# Designing a minibinder for a Bradyrhizobium response regulator

A phenylalanine is the only aromatic residue in this binding site, where it keeps company with small hydrophobic side chains and a scattering of charges. The target is a response regulator transcription factor from Bradyrhizobium, and the design is a 63-residue minibinder. Every structure and outcome here is a computed prediction, with no binding measured.

Target sequence: MLPDGKGGVLGLRIVVYSPVRLFCEGVAACLEGDATVEAAICCHMAGDLVETVTGFAIDVVLVDVAQQSGLAEGRALASACPDVSIVALALGDASADVIDCADAGFISYVPRDAPISQLRAIIDMAMRGEVQCGPKVSGALLRELRSRQRKALEDQSSEPLTRRECGVLRLVGRGLSNKEIAQQLGVSEATIKNHVHGILAKLRVRRRAQAAARFRDQPWIARIG

Starting binder: MKIIKKIIKILKKKNVPAGVFIYALMKLQKRAESGEDDDDFDFENPEEAVKYAMDFYREYFKQ

This is the structural model for those sequences.
């Protein structure tokens, strides 16, 4: 709980972000009745969000994630302003949505079915590092943590692509056949087939087309030193 | 926008779920931007508009 009084520690300074202006105003009105909220500022333009947050020393940003762009805007804000707390407004019950918000840098969320009177209490919990999750979300979070632990162990044991494998992957990404790659590199087709097999194993994909797609999406995996 | 302020007051007084709050205000903004009525949402009667939004939310988004 923040101290009150002039000249001391100020109350919470909050931005509400949504492209729906009336939603911002409605949420701000819900917050204005609380003496511990010093300011509730509406922002409805994505381009203004970072400047508003830094210009007004904002403690918490409430981001409308019912709109399609909300997750991306929260991610951009988290990157630009790592010290501000970001809370998702009106998040649905889907466990994947909570995980996506966490990955984007949100520290908490207001569930869609939460009574509007709980908005302030949820913000207070979030500022203490606390989040209340239902059983489905809690289970999904545990499953996600186990999945990430398994992937990290797999990555720890993965070998990087060799210099020759990087060269072969780039040519695969350009659409060359094994015969064509062999001709360019002055080696046998069998040698190229072995390199492609090693690339598939190291990238953990099953098919040549998947390796080509992986290179297209992540070109640095084939960078030669 | 006197009717909009009344709807916001009612939503706060009824302590509606956040989803209802968003739904009602999105519908209000769409009407304000287009000038056309939404058949599913009555903007001329604030109490009925809020009741519709709450019933809709219960029917489609909460078990």
């Amino acid at each position: 709980m923040l101290p009150d009084g002039k000249g001391g520690v100020l109350g919470l300074r909050i931005v509400v972000y949504s492209p729906v202006r009336l939603f911002c105003e409605g949420v701000a009105a819900c917050l204005e009745g609380d003496a511990t909220v010093e300011a509730a500022i509406c922002c409805h333009m994505a381009g203004d969000l970072v400047e508003t947050v830094t210009g007004f020393a904002i403690d918490v940003v409430l981001v409308d994630v019912a709109q399609q762009s909300g997750l991306a805007e929260g991610r951009a804000l988290a990157s630009a302003c790592p010290d501000v707390s970001i809370v998702a407004l009106a998040l649905g019950d889907a466990s994947a949505d909570v995980i996506d918000c966490a990955d984007a840098g949100f520290i908490s969320y207001v569930p869609r079915d939460a009574p509007i009177s709980q908005l302030r209490a949820i913000i207070d919990m979030a500022m203490r590092g606390e989040v209340q999750c239902g059983p489905k979300v809690s289970g999904a979070l545990l499953r996600e943590l186990r999945s990430r632990q398994r992937k990290a162990l797999e990555d720890q044991s993965s070998e990087p692509l060799t210099r020759r494998e990087c060269g072969v992957l780039r040519l695969v990404g350009r659409g060359l056949s094994n015969k064509e790659i062999a001709q360019q590199l002055g080696v046998s087709e069998a040698t190229i087939k072995n390199h492609v097999h090693g690339i598939l194993a190291k990238l953990r994909v099953r098919r040549r087309a998947q390796a080509a797609a992986r290179f297209r999406d992540q070109p640095w995996i084939a960078r030669i030193g | 926008m006197k009717i909009i302020k009344k709807i916001i007051k009612i939503l706060k007084k009824k302590n509606v779920p956040a989803g209802v709050f968003i739904y009602a205000l999105m519908k209000l903004q769409k009407r304000a931007e287009s000038g056309e009525d939404d058949d599913d949402f009555d903007f001329e009667n604030p109490e009925e508009a809020v009741k519709y939004a709450m019933d809709f939310y219960r029917e489609y988004f909460k078990q």

Each variant makes a few changes to the binder and is compared with the parent sequence, the best design so far.

## p.Ile8Val, p.Ala18Asp and p.Gly19Phe

What happens with a smaller side chain at binder position 8, in helix 1, and an acid and a ring at positions 18 and 19, in helix 2? The starting design has no reliable placement on the target, so the old residues have no known partners.

Result: Predicted binding is reduced, and the starting sequence stays. The variant cannot be placed reliably either, so contacts offer no explanation.

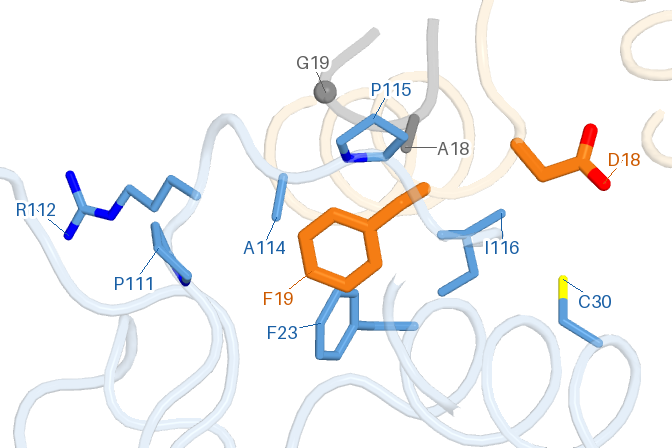
Changes p.Gly19Phe and p.Ala18Asp near target Phe23, Arg112 and Ala114, with the old binder laid onto the new pose (old side chains gray, new ones orange, target residues blue). Only one of the repeated predictions is pictured each time, with dashes for its possible hydrogen bonds; the text follows the consensus of the predictions, so the two can differ.

## p.Leu11Met and p.Ile22Lys

How does the binder fare with a flexible methionine in helix 1 and a positive charge in helix 2? Neither Leu11 nor Ile22 has an assignable contact.

Result: The pair is predicted to improve binding greatly, and both changes enter the parent sequence. The binder now has a defined position. Its Lys22 lies against target Phe23 and forms a salt bridge with target Asp64, while its Met11 grazes target Ile116. Lysine plausibly suits this spot by offering a greasy stem to the ring and a charged tip to the acid, though the two changes share the credit.

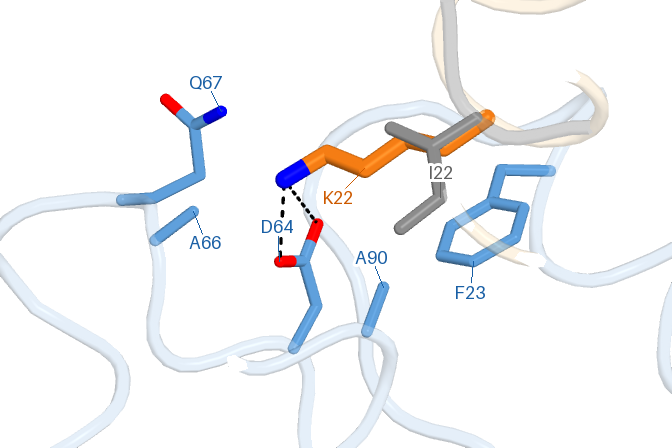
Change p.Ile22Lys among target Phe23, Asp64 and Ala90.

## p.Gln29Tyr and p.Phe61Glu

What if helix 2 gains a ring and helix 3 trades one for an acid? Binder Gln29 rests on target Val20, Arg21 and Leu22, hydrogen bonding to the backbone of the last two. Binder Phe61 packs against target Arg112 and bonds to it through its own backbone.

Result: This variant is computed to be unfavorable and is dropped. Glu61 makes a salt bridge with target Arg112, but Tyr29 keeps only the packing, and binder Met26 leaves target Val20. The new charge pair may not repay the lost hydrogen bonds.

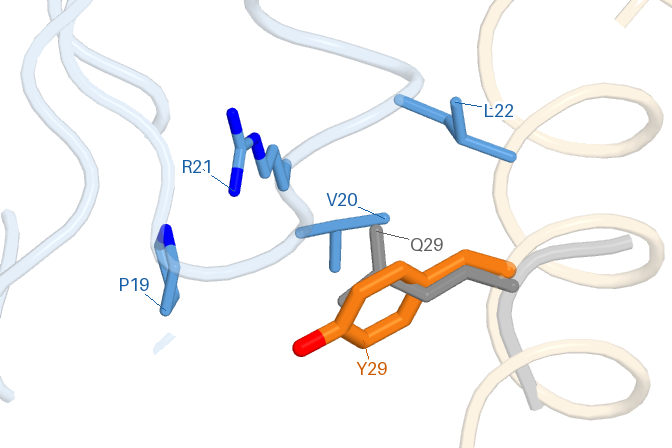
Change p.Gln29Tyr beside target Val20, Arg21 and Leu22.

## p.Lys22Met and p.Leu25Ala

What comes of removing a charge and trimming a side chain in helix 2? Binder Lys22 touches target Phe23 and Asp64, and binder Leu25 covers target Leu22 and Phe23.

Result: The changes are predicted to destabilize the complex severely, so neither is kept. Met22 reaches target Phe23, Ala66 and Ala90 but cannot form the salt bridge. Ala25 retains its partners with less surface to offer, and binder Phe21 and Gln29 lose some packing. Either the missing charge or the missing bulk could be responsible.

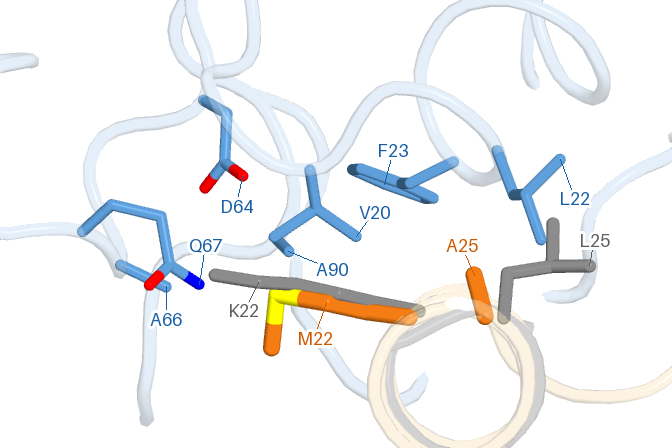
Changes p.Lys22Met and p.Leu25Ala near target Leu22, Phe23 and Asp64.

## p.Leu25Phe, p.Met26Phe and p.Lys62Gln

How do two aromatic rings in helix 2 fare, along with a neutral residue in the tail? Binder Leu25 sits on target Leu22 and Phe23, binder Met26 sits on target Val20, and binder Lys62 skims target Asp113.

Result: Predicted binding falls steeply, and the parent sequence stands. Phe25 and Gln62 keep the same partners, but Phe26 only brushes target Val20. Binder Asn15 and Gln29 lose hydrogen bonds to the backbone of target Ile116 and Arg21, respectively, suggesting that the rigid rings shift the helix.

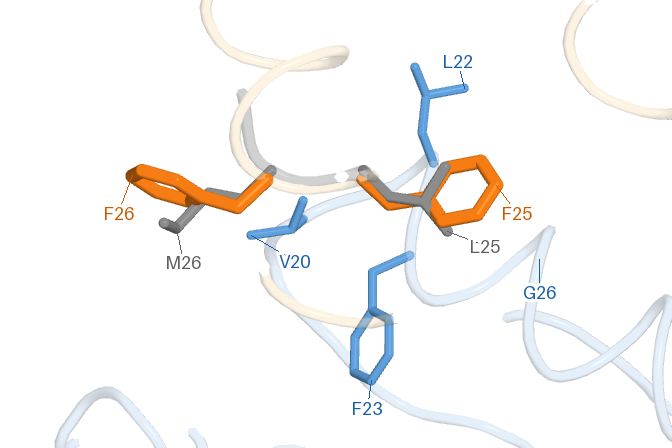
Changes p.Leu25Phe and p.Met26Phe facing target Val20, Leu22 and Phe23.

## p.Gln29Glu and p.Phe61Met

What do an acid at binder position 29 and a methionine at 61 do? Gln29 bonds to the backbone of target Arg21 and Leu22, while Phe61 leans on target Arg112.

Result: Predicted binding is essentially unchanged, so the parent sequence is retained. Glu29 preserves glutamine's contacts, probably because it too can accept hydrogen bonds. Met61 has little contact with target Arg112, hinting that the ring is dispensable.

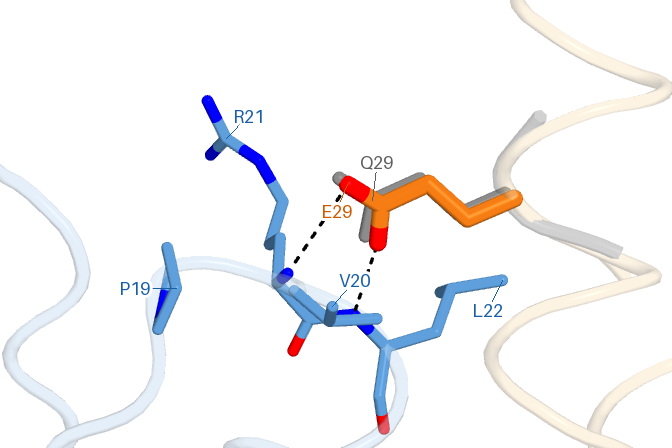
Change p.Gln29Glu next to target Val20, Arg21 and Leu22.

## p.Ile8Met and p.Leu25Ile

Does it matter which hydrophobic residues fill these helical positions? Binder Ile8 lightly touches target Gly26, and binder Leu25 meets target Leu22 and Phe23.

Result: The pair is computed to be highly unfavorable and is discarded. No dependable pose remains. Isoleucine branches closer to the backbone than leucine and may fit poorly at 25, although Met8 could contribute.

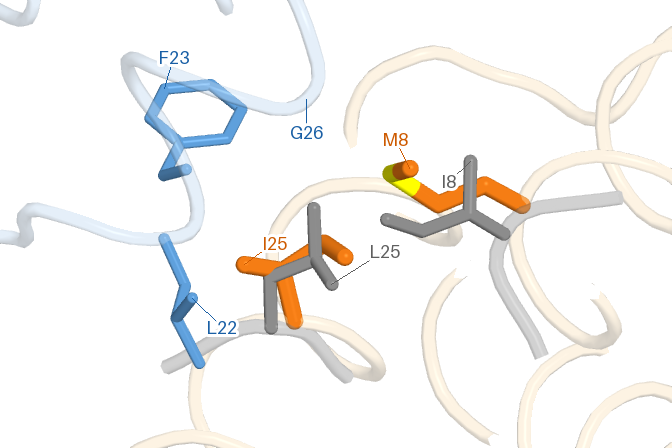
Changes p.Leu25Ile and p.Ile8Met near target Leu22, Phe23 and Gly26.

## p.Leu25Ile and p.Gln29Met

What if the same isoleucine comes with a nonpolar residue one turn along? Binder Leu25 and Gln29 both contact target Leu22, the glutamine also through a hydrogen bond.

Result: These changes are predicted to impair binding sharply and are left behind. Again the binder has no convincing placement. Suspicion falls on the shared Ile25, but Met29 also gives up a polar tip.

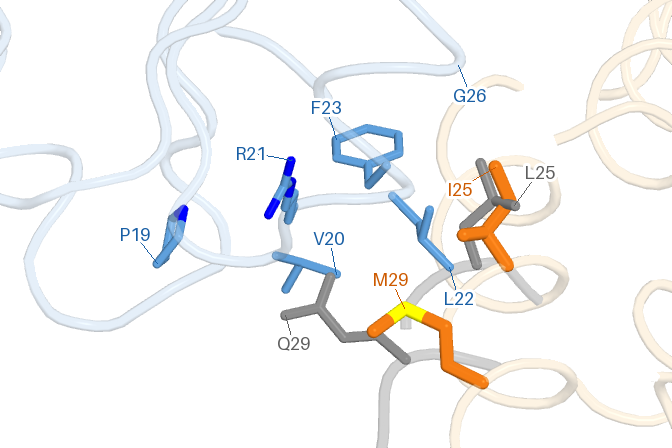
Changes p.Gln29Met and p.Leu25Ile near target Arg21, Leu22 and Phe23.

## p.Ile4Leu, p.Ile8Val and p.Asn15Asp

What follows from reshaping helix 1 and charging the loop after it? Binder Ile4 rests on target Leu22, and binder Ile8 grazes target Gly26. Binder Asn15 hydrogen bonds to the backbone of target Ile116 and Ser117, and to the serine side chain.

Result: The trio is predicted to stabilize the complex and joins the parent sequence. Asp15 keeps those bonds and adds packing on target Pro115. Leu4 and Val8 touch the target only lightly, while binder Leu28 gains contact with target Leu22. Target Ile116 and Ser117 begin a helix, where exposed backbone amides often welcome a negative charge, so aspartate is a plausible but unisolated contributor.

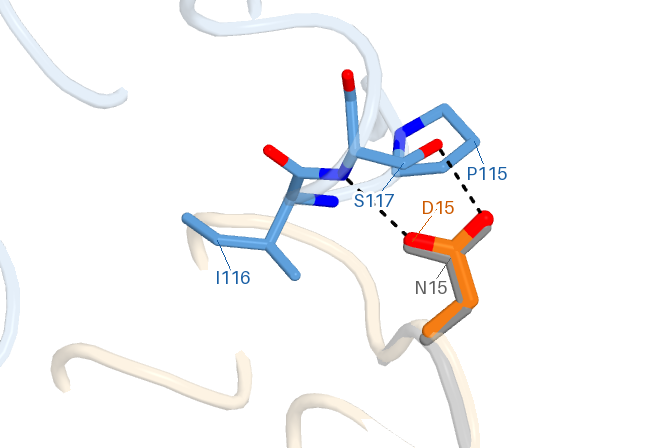
Change p.Asn15Asp at target Pro115, Ile116 and Ser117.

## p.Gly19Leu and p.Asp39Glu

What does a side chain at binder position 19 do, paired with a longer acid in a loop? Gly19 forms a backbone-to-backbone hydrogen bond with target Arg112, whereas Asp39 has no lasting target contact.

Result: Predicted binding stays about level, and the changes are not adopted. Leu19 keeps the bond, and both it and binder Ala18 now pack against target Arg112. Binder Tyr57 loses its hold on that arginine, so gains and losses may cancel.

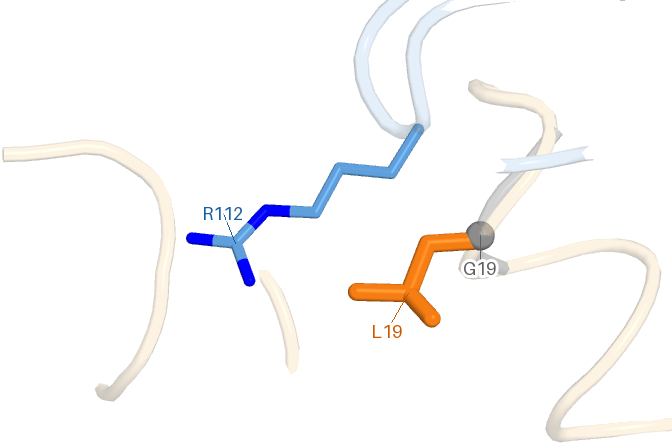
Change p.Gly19Leu beside target Arg112.

## p.Leu4Tyr and p.Val16Leu

How are larger residues received in helix 1 and the following loop? Binder Leu4 skims target Leu22 and Glu25, and binder Val16 bonds backbone to backbone with target Ile116.

Result: The variant is predicted to destabilize the complex and is set aside. Leu16 keeps its bond, Tyr4 brushes only target Glu25, and binder Phe61 gains a backbone bond to target Arg112. However, binder Phe21 loses target Gly26 and Val27, and binder Asp15 loses target Pro115. The added bulk may unseat these neighbors.

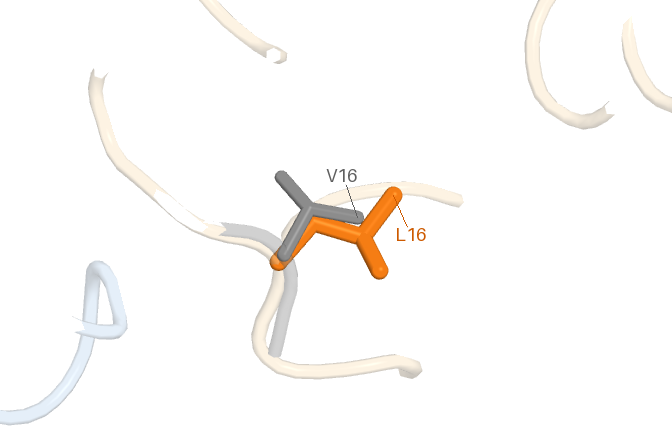
Change p.Val16Leu, with no target residue close enough to be drawn.

## p.Met1Leu, p.Met11Arg and p.Ala18Ser

What happens when binder positions 11 and 18 turn polar and the first residue becomes leucine? Met1 and Met11 lightly touch target Leu22 and Ile116, respectively. Ala18 packs against target Ala90 and makes backbone hydrogen bonds with target Arg112 and Ala114.

Result: Predicted binding is much reduced, leaving the parent sequence in place. The pose becomes uncertain, perhaps because arginine and serine are poor matches for hydrophobic surroundings.

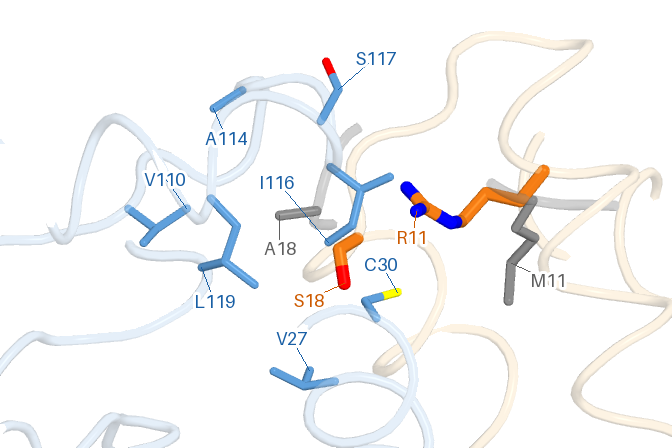
Changes p.Ala18Ser and p.Met11Arg near target Val110, Ala114 and Ile116, with the variant laid onto the earlier design's pose.

## p.Pro17Ala and p.Leu28Glu

What is the effect of a more flexible loop and another acid in helix 2? Binder Pro17 lies against target Asp113, and binder Leu28 against target Leu22.

Result: The combination is computed to be very unfavorable and is not carried forward. No trustworthy pose emerges. Proline may hold the loop in shape for its backbone bonds, and glutamate would replace a hydrophobic contact with a charge.

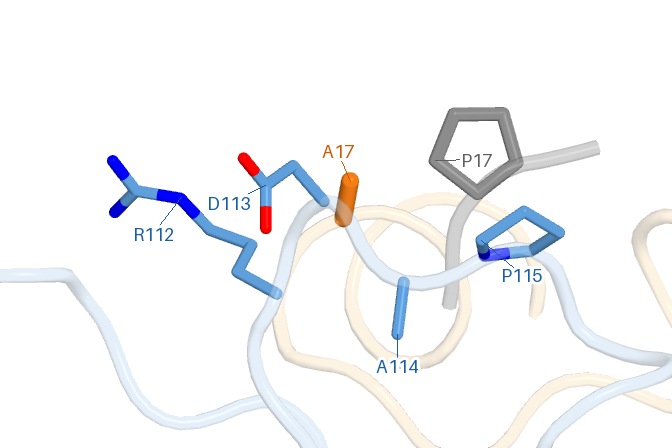
Change p.Pro17Ala near target Arg112, Asp113 and Ala114, with the variant laid onto the earlier design's pose.

## p.Leu4Asp, p.Phe21Gln and p.Lys22Leu

What if polar and nonpolar character are swapped at three positions? Binder Leu4 grazes target Leu22 and Glu25. Binder Phe21 nestles among target Phe23, Gly26, Val27, Cys30 and Ile116, and binder Lys22 touches target Phe23 and pairs with target Asp64.

Result: The changes are predicted to impair binding heavily, and all are rejected. The binder cannot be placed with confidence. Removing both a well-surrounded ring and the salt bridge is the likely cause.

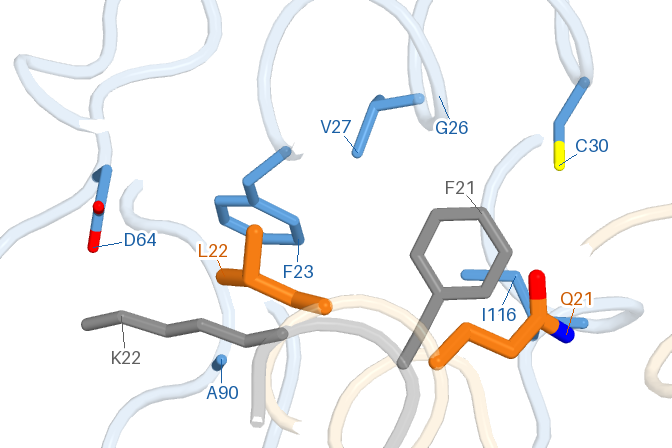
Changes p.Lys22Leu and p.Phe21Gln near target Phe23, Cys30, Asp64 and Ile116, with the variant laid onto the earlier design's pose.

## p.Ala18Met and p.Gln29Asn

How does helix 2 respond to lengthening one side chain and shortening another? Binder Ala18 packs only against target Ala90, alongside its backbone bonds. Binder Gln29 rests on target Val20 and Leu22 and bonds to the backbone of target Arg21 and Leu22.

Result: Predicted binding is improved, and both changes are kept. Met18 retains the backbone bonds and reaches target Phe23, Ala90, Val110 and Leu119, while binder Val16 gains packing on target Ile116. Asn29 loses the bond to target Arg21 but keeps the other. Methionine probably fills a hydrophobic pocket that alanine leaves open, though it is not tested alone.

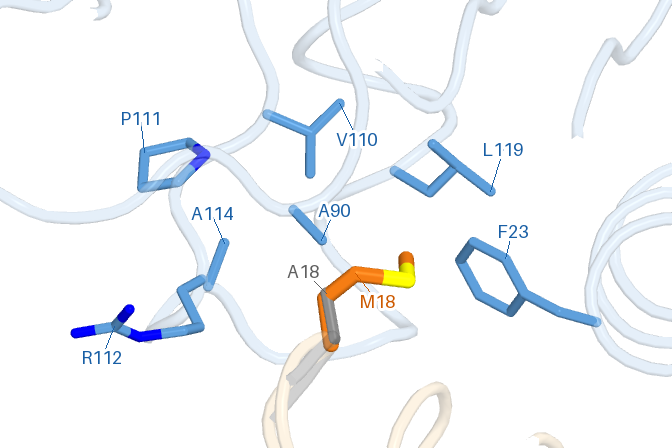
Change p.Ala18Met among target Phe23, Ala90, Val110 and Leu119.

## The final design

The best design carries p.Ile4Leu, p.Ile8Val, p.Leu11Met, p.Asn15Asp, p.Ala18Met, p.Ile22Lys and p.Gln29Asn. Its interface is modelled with confidence, and its predicted binding is far better than that of the starting sequence.

Final binder: MKILKKIVKIMKKKDVPMGVFKYALMKLNKRAESGEDDDDFDFENPEEAVKYAMDFYREYFKQ

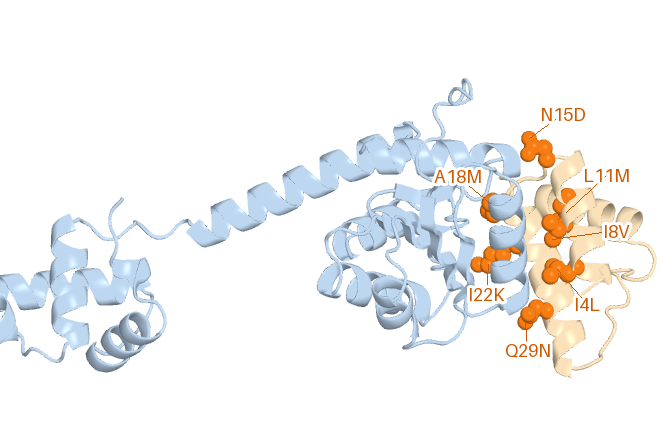
The final complex, with the target pale blue, the binder pale orange and side chains that differ from the start as orange spheres.

## What this target wants

The predictions favor surrounding target Phe23 with binder helix 2: a long, flexible hydrophobic residue at 18, an aromatic ring at 21, leucine at 25, and a lysine at 22 that also reaches target Asp64. Binder Met26 and Leu28 extend the packing to target Val20 and Leu22.

They also favor hydrogen bonds to the target's backbone. Aspartate at binder position 15 meets target Ile116 and Ser117, and a polar acceptor at 29 meets target Leu22. The backbone of binder residues 16, 18 and 19 binds the stretch from target Arg112 to Ile116, with binder Pro17 possibly setting the shape. Binder positions 19, 39 and 61 appear more tolerant.

Because changes always come in groups, the cautions are inferences. The predictions argue against an uncharged residue at binder position 22, alanine or isoleucine at 25, added rings at 4, 25, 26 or 29, and polar side chains at 11, 18, 21 or 28.